User: The target is a GCN5-related N-acetyltransferase from Chloroflexota: MSYERQEAQPQTEKQYVFNIVGEQVALGPVHLDLTTPLHRWLNDFEVTLLSGDPLMPKSLEETRAEIEREAGGERQNHVGFIIYEHTTMRMIGIAELRQINHIHRNATYGILIGEKDCWHKGYGTETTRLILDYGFTVLGLHNVVLHTYSYNIAAQRAYTKAGFRVVGTRREAWCWGGQFYDEIIMECLSSEFESINKPIIQLPGSK

The starting minibinder is: MLEDFKFYIFFTDKNGDLKLAEYDKDGNLLKVFTDLDEANDALKSHYSKYSDEELDKLEKDMEKKFEALYGPDWRK

The two are predicted to dock like this:
Amino acid sequence: MSYERQEAQPQTEKQYVFNIVGEQVALGPVHLDLTTPLHRWLNDFEVTLLSGDPLMPKSLEETRAEIEREAGGERQNHVGFIIYEHTTMRMIGIAELRQINHIHRNATYGILIGEKDCWHKGYGTETTRLILDYGFTVLGLHNVVLHTYSYNIAAQRAYTKAGFRVVGTRREAWCWGGQFYDEIIMECLSSEFESINKPIIQLPGSK
Amino acid sequence: MLEDFKFYIFFTDKNGDLKLAEYDKDGNLLKVFTDLDEANDALKSHYSKYSDEELDKLEKDMEKKFEALYGPDWRK
Repeated sequence: MSYERQEAQPQTEKQYVFNIVGEQVALGPVHLDLTTPLHRWLNDFEVTLLSGDPLMPKSLEETRAEIEREAGGERQNHVGFIIYEHTTMRMIGIAELRQINHIHRNATYGILIGEKDCWHKGYGTETTRLILDYGFTVLGLHNVVLHTYSYNIAAQRAYTKAGFRVVGTRREAWCWGGQFYDEIIMECLSSEFESINKPIIQLPGSK
Repeated sequence: MLEDFKFYIFFTDKNGDLKLAEYDKDGNLLKVFTDLDEANDALKSHYSKYSDEELDKLEKDMEKKFEALYGPDWRK
């Protein structure tokens, strides 16, 4: 092992691999064990209303096929992580960089924390900081953008704490329940990103 | 600590301009930010002072208060 990093070594019966270990969360590759919890999350409208995933029924078969494509490396210009709660090692969500453009050095960020008992504990903020660090320092990105909704104040707060800034809105771009809502556009530039912690991935011996 | 709580809402005015409204804990409008850099700096400063659990509870209470006072379209 050529890197100075802490790897979580869970119990011998089920061991997950982590790329990035934070204080409260750990991030690792997408794998098929995600199928059952993701299927539940994507059919919970309280979750999807906040994440921006479709407010539609999703079959287990559709969910499995999506995970199989990601786990098999079939998604281009995309990096996805399972989010684990550090204390329990339970899978609690997913985070991703999608539409990665290596020429212009930009991407779109997305996150879904599907376990409701894990909301409002700072996990979204920490995950977002970890993914931004990874995107800027490993992928060489410069501009990461996200979209959230005017009614999702908690997400706006979490993104702001992680380093995002509001740059604009798409007026009345989201519709449900007989109401129109604005889509809020937030961005983080690598030149504006403050590392509260040292970079996650460093050259061997650089510390 | 509760005296320093602020409630922030992004809104688009009738001309299509994006603004940030700042309210105190009682629902009184304190300021409308028209400069997004100032708005973002204010949000970052405020959100660093409190836990997410504290802010979520207070913000949910304010949303209910605003809906009761101004109706379901209060974000406009």

Advisor: Every structure and outcome here reflects how a prediction model sees the interface, and none comes from an experiment.

User: Round 1 makes I9K and K76R in the binder. Ile9, on the first strand, grazes the target's Ile153, while Lys76, at the tail, forms a salt bridge with its Glu172. What happens?

Advisor: The pair is predicted to boost binding, and both mutations carry forward. Lys9 brushes target Ser150 and Ile153. Arg76 lacks the salt bridge in this model, but its backbone and that of binder Arg75 hydrogen-bond to Ser150. A better-anchored tail may explain the gain, though neither mutation is tested alone.

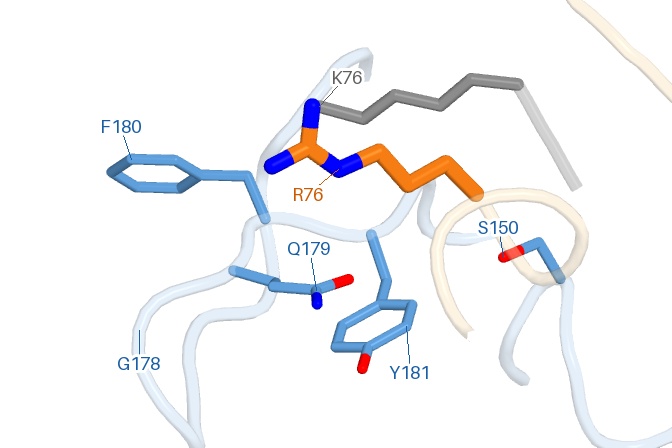
K76R near target Ser150, Phe180 and Tyr181, with the old binder laid onto the new pose, the old side chain gray, the new one orange and target residues blue. Dashes in these pictures mark polar contacts in a single prediction; a bond that most other predictions lack is treated as absent in the text.

User: Round 2 tries N40W, E53L and R75I. Asn40, on the first helix, lies against target Arg165 and Val166 and hydrogen-bonds to the Val166 backbone. Glu53 skims target His120, and Arg75 contacts Ser150 and Tyr151.

Advisor: This is a large predicted loss. Trp40 lies along target Thr160 and Gly163 through Arg165, without the Val166 bond. Leu53 still skims His120, and Ile75 adds target Tyr181. Replacing a small hydrogen-bonding amide with a bulky ring is a plausible cause, but the blame cannot be separated.

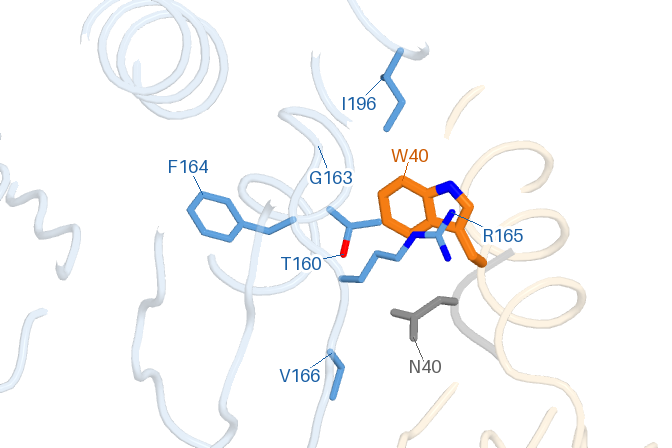
N40W beside target Thr160, Gly163, Phe164, Arg165 and Val166.

User: Round 3 combines F7M, T12F and D52P. On the first strand, Phe7 rests on target Ile153, and Thr12 touches Arg171 and hydrogen-bonds to Asp182. Asp52, on the second helix, pairs with target Arg157 and Lys161.

Advisor: The set is predicted to be severely damaging, and the binder cannot be placed reliably. There are no new contacts to interpret, but losing Thr12's hydroxyl and Asp52's charge could both matter.

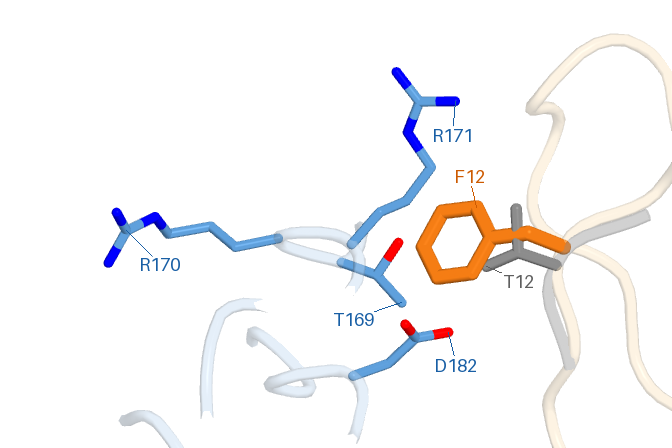
T12F near target Thr169, Arg171 and Asp182, with the variant laid onto the earlier design's pose.

User: What about L18K, N40H and D41Y in round 4? Leu18, on the second strand, covers target Gly168 and Thr169. Asn40 bonds to target Val166, and Asp41 forms a salt bridge with Arg165.

Advisor: Together they are predicted to diminish binding sharply, leaving no trustworthy arrangement of the complex. A new charge and two rings may be too much for this stretch of target strand.

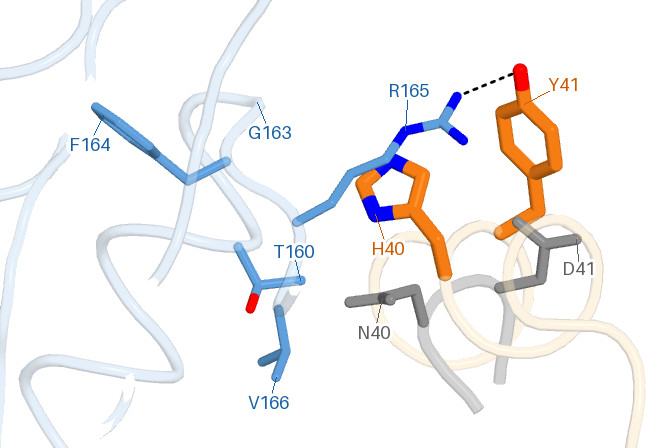
N40H and D41Y near target Gly163, Phe164, Arg165 and Val166.

User: Round 5 is E67D alone. Glu67 sits on the second helix with no lasting target contact.

Advisor: It is predicted to be advantageous and joins the best design so far. Asp67 makes no steady contact either. Elsewhere, the backbone of binder Tyr50 gains a hydrogen bond to target Lys161, while binder Arg75 leaves Tyr151. Any effect is probably indirect, as the position's own contacts don't explain it.

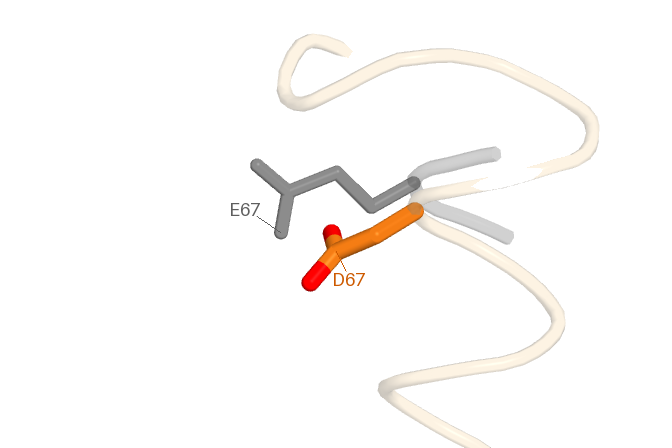
E67D, with no target residue close enough to be drawn.

User: Round 6 tests E53Y. Glu53, on the second helix, now shares a backbone-to-backbone hydrogen bond with target His120.

Advisor: The mutation is predicted to be tolerated, with no advantage, so Glu53 stays. Tyr53 only brushes His120, which suggests that the backbone bond contributes little.

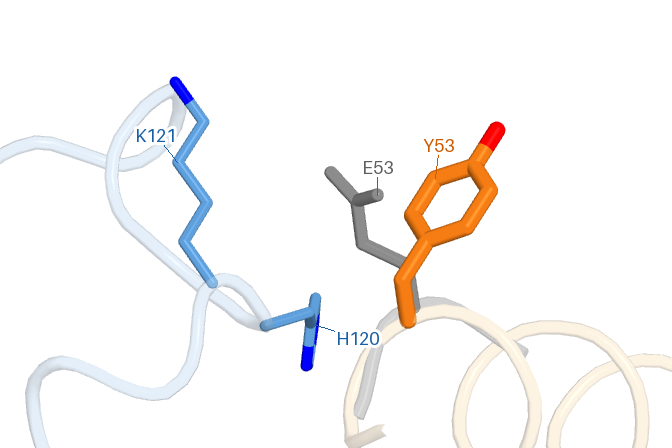
E53Y beside target His120 and Lys121.

User: Round 7 makes E59F. Glu59, also on the second helix, lies against target Arg157 and forms a salt bridge with it.

Advisor: That brings a predicted loss. Phe59 touches target Ile153 and Arg157 but cannot pair with a charge, and binder Asp52 loses its own bridge to Arg157. This arginine seems to favor acidic partners over added hydrophobic contact.

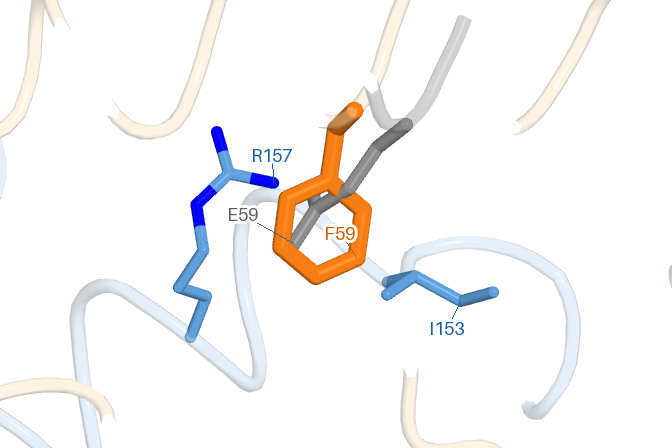
E59F against target Ile153 and Arg157.

User: Round 8 introduces K44R, E59K and E63K. Lys44, on the first helix, lightly contacts target Thr160 and Glu194. Glu59 pairs with target Arg157, and Glu63 grazes Ile153.

Advisor: The predicted loss is large, and the binder shifts position. Arg44 reaches target Ile196 but sits near the like-charged Arg165. Lys59 just brushes target Ala154, Lys63 has no stable contact, and the tail's bonds to Ser150 disappear. Adding positive charge opposite a basic surface probably causes repulsion.

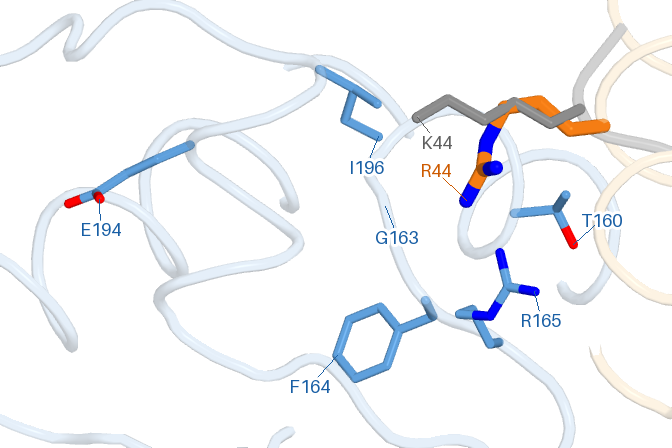
K44R near target Thr160, Arg165, Glu194 and Ile196.

User: Round 9 is D41S. Asp41, on the first helix, holds the salt bridge to target Arg165.

Advisor: The prediction is essentially unchanged, and Asp41 is kept. Ser41 makes no lasting contact, so this bridge looks dispensable, perhaps because binder Asp37 also pairs with Arg165.

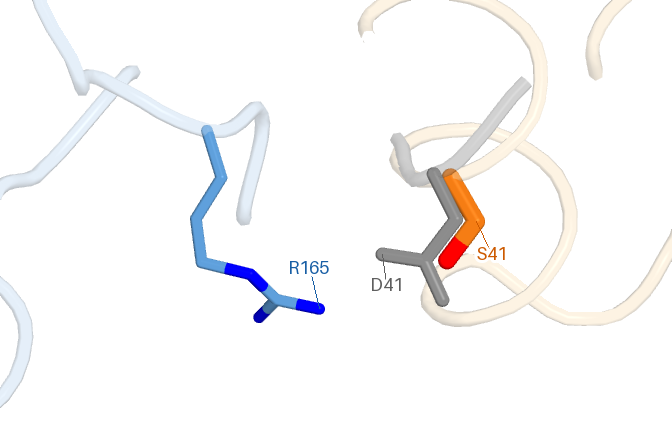
D41S near target Arg165.

User: Round 10 tries R76Y. In the best design so far, Arg76 forms a salt bridge with target Glu172, lies against Tyr181, hydrogen-bonds to the Phe180 backbone, and bonds to Ser150 through its own backbone.

Advisor: Tyrosine here is predicted to diminish binding. It only skims target Phe180 and Tyr181, and the polar links vanish. Arginine's long, charged, hydrogen-donating side chain apparently suits this site better than a ring does.

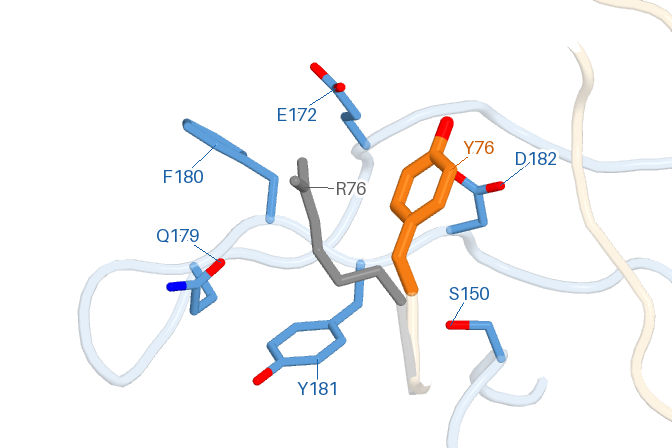
R76Y near target Ser150, Glu172, Phe180 and Tyr181.

User: Round 11 pairs L18S with R76N. Leu18 rests on target Gly168 and Thr169, and Arg76 has the same network around Glu172.

Advisor: These mutations are predicted to be damaging. Ser18 keeps its neighbors and adds hydrogen bonding to target Thr169, but Asn76 makes only glancing contacts. Given round 10, losing the arginine could suffice, leaving serine's own effect unknown.

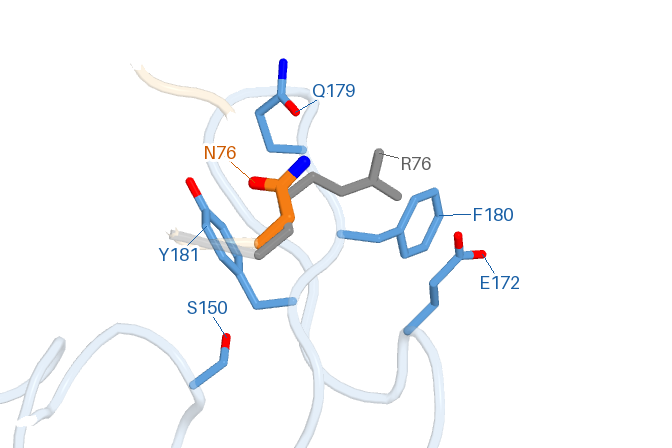
R76N near target Ser150, Glu172, Gln179, Phe180 and Tyr181.

User: Round 12 makes D41E, Y47H and L55I. Asp41 pairs with target Arg165. Tyr47, on the first helix, lies across target Arg157, Thr160 and Lys161, and Leu55, on the second, touches Arg157.

Advisor: The result is a predicted loss. Glu41 loses the bridge, although round 9 suggests that costs little. His47 and Ile55 keep the same partners, but binder Asp52 no longer bridges to Arg157, and Tyr50 loses its bond to Lys161. The smaller ring or differently branched side chain may fit this target helix less well.

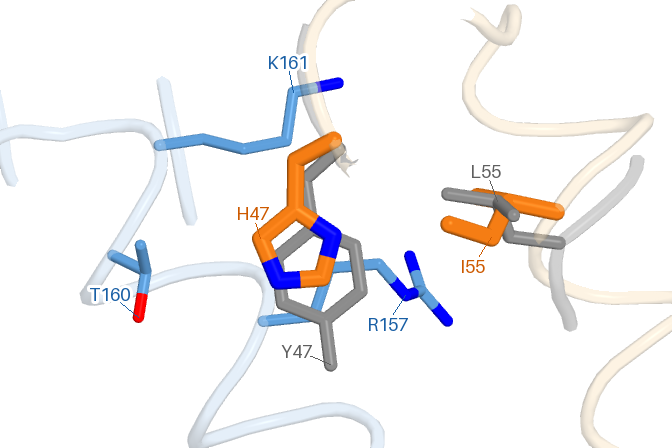
Y47H and L55I against target Arg157, Thr160 and Lys161.

User: Round 13 combines F5Y, L43M and D56S. Phe5, in a loop, has no steady target contact. Leu43, on the first helix, grazes target Thr160, and Asp56, on the second, touches and hydrogen-bonds to His120.

Advisor: The combination is predicted to boost binding and becomes the best design so far. Tyr5 makes no lasting contact, Met43 still grazes Thr160, and Ser56 touches His120 without the hydrogen bond. Binder Glu59 gains contact with target Ile153. These small differences don't clearly explain the gain or single out a mutation.

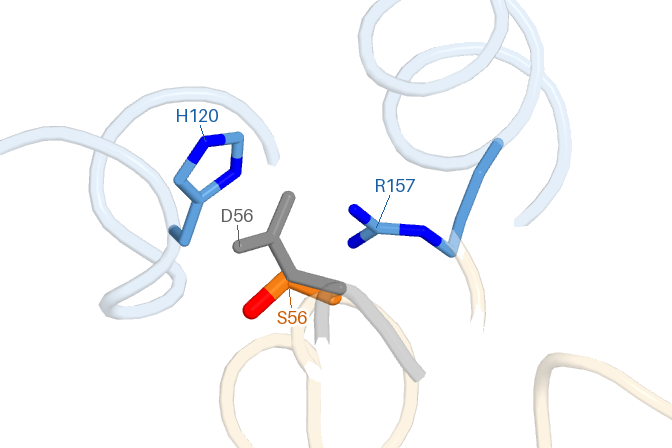
D56S near target His120 and Arg157.

User: Round 14 is F10L. Phe10, on the first strand, sits against target Val166.

Advisor: Leucine is predicted to be tolerated, but it offers no gain and is not adopted. It touches target Val166 and Ile184, so this hydrophobic patch seems not to require a ring.

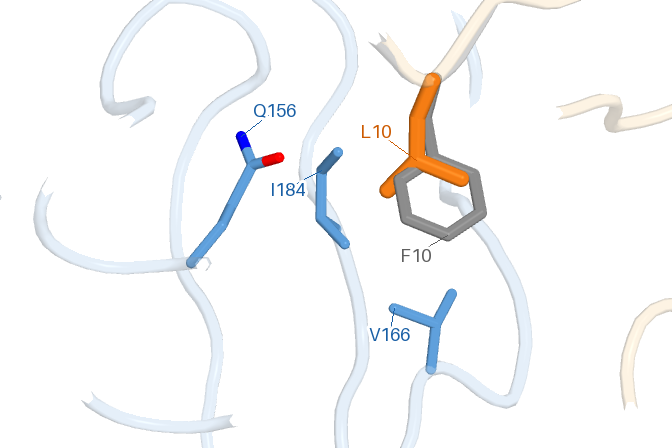
F10L near target Gln156, Val166 and Ile184.

User: Round 15 tries F10W, again replacing the phenylalanine against target Val166.

Advisor: Predicted binding stays about level, and Phe10 remains. Trp10 also reaches target Val166 and Ile184. The patch appears to accept hydrophobic side chains of quite different sizes.

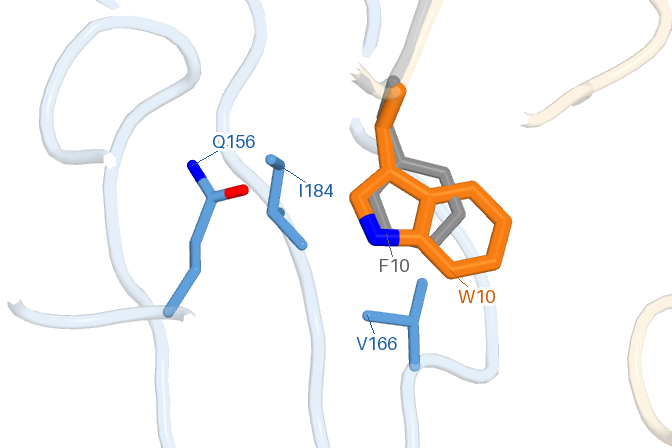
F10W near target Gln156, Val166 and Ile184.

User: Round 16 makes K9H and N40K. Lys9 brushes target Ser150 and Ile153, while Asn40 contacts Arg165 and bonds to the Val166 backbone.

Advisor: The pair is predicted to be heavily damaging. His9 has no steady contact. Lys40 bonds to the backbone of target Gly163 instead and lies against Phe164 and Arg165, while binder Phe7 and Thr12 lose their contacts. Every Asn40 replacement accompanies a large predicted loss, suggesting that it helps position the binder, though it never changes alone.

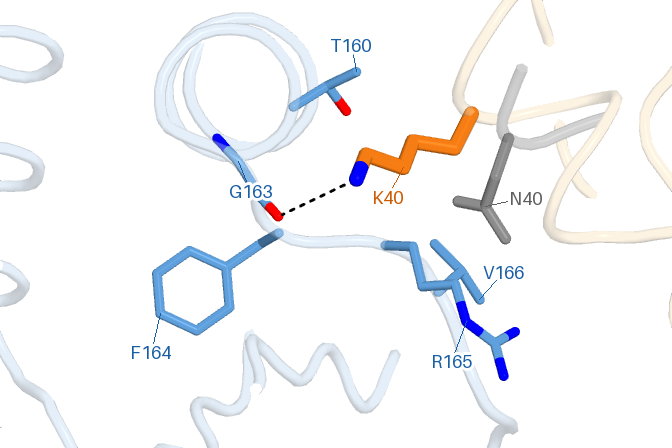
N40K near target Gly163, Phe164, Arg165 and Val166.

User: Round 17 tests K44Q and R75S. Lys44 now rests on target Thr160, and Arg75, in the tail, bonds through its backbone to Ser150.

Advisor: They are predicted to diminish binding. Gln44 keeps its contact and adds a hydrogen bond to the Thr160 backbone, whereas Ser75 loses the Ser150 bond and only skims that region. A looser tail may outweigh the new bond.

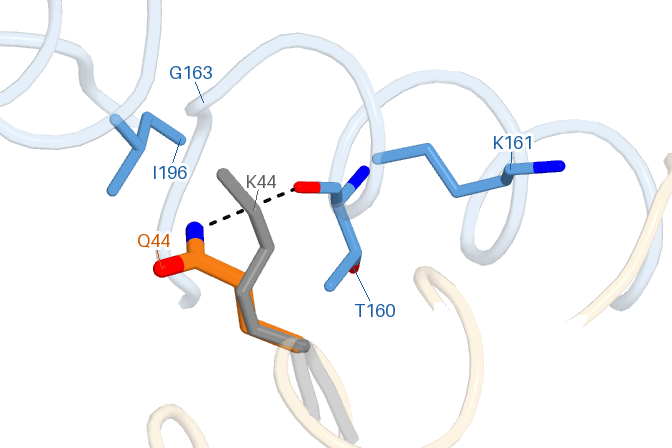
K44Q near target Thr160, Lys161 and Gly163.

User: Which design is best overall?

Advisor: The round 13 design, carrying F5Y, I9K, L43M, D56S, E67D and K76R, is a large predicted gain over the start, with a confidently modelled interface. Its sequence is: MLEDYKFYKFFTDKNGDLKLAEYDKDGNLLKVFTDLDEANDAMKSHYSKYSDEELSKLEKDMEKKFDALYGPDWRR

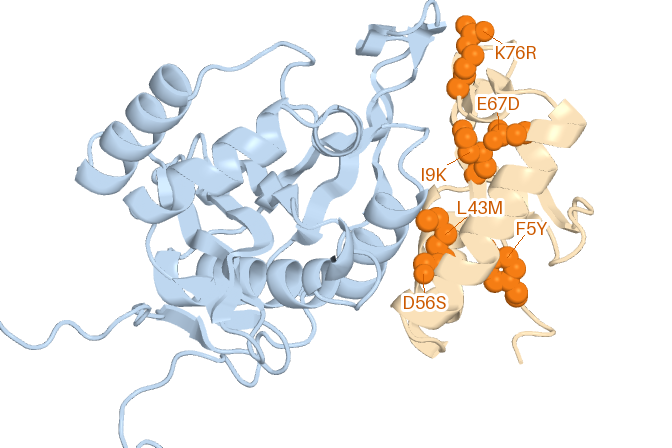
The final complex, with the target pale blue, the binder pale orange and side chains that differ from the start as orange spheres.

User: What does this target want from a binder?

Advisor: The predictions favor acidic side chains at binder positions 52 and 59, facing the target's basic Arg157 and Lys161, with Tyr47 and Leu55 packed alongside. They favor arginine at 76, reaching target Glu172, Phe180 and Tyr181, with the tail's backbone held at Ser150. Single mutations support Glu59 and Arg76 most directly.

Evidence from combined mutations also favors a small amide at binder position 40 for the target's Val166 backbone, and keeping Phe7 against Ile153, Thr12 bonded to Asp182 and Leu18 over Gly168 and Thr169. Position 10 accepts varied hydrophobic side chains, while positions 41 and 53 allow some freedom.

The predictions argue against adding positive charge near target Arg157 and Arg165, putting larger residues at binder position 40, and trading the charges at 59 and 76 for aromatic rings.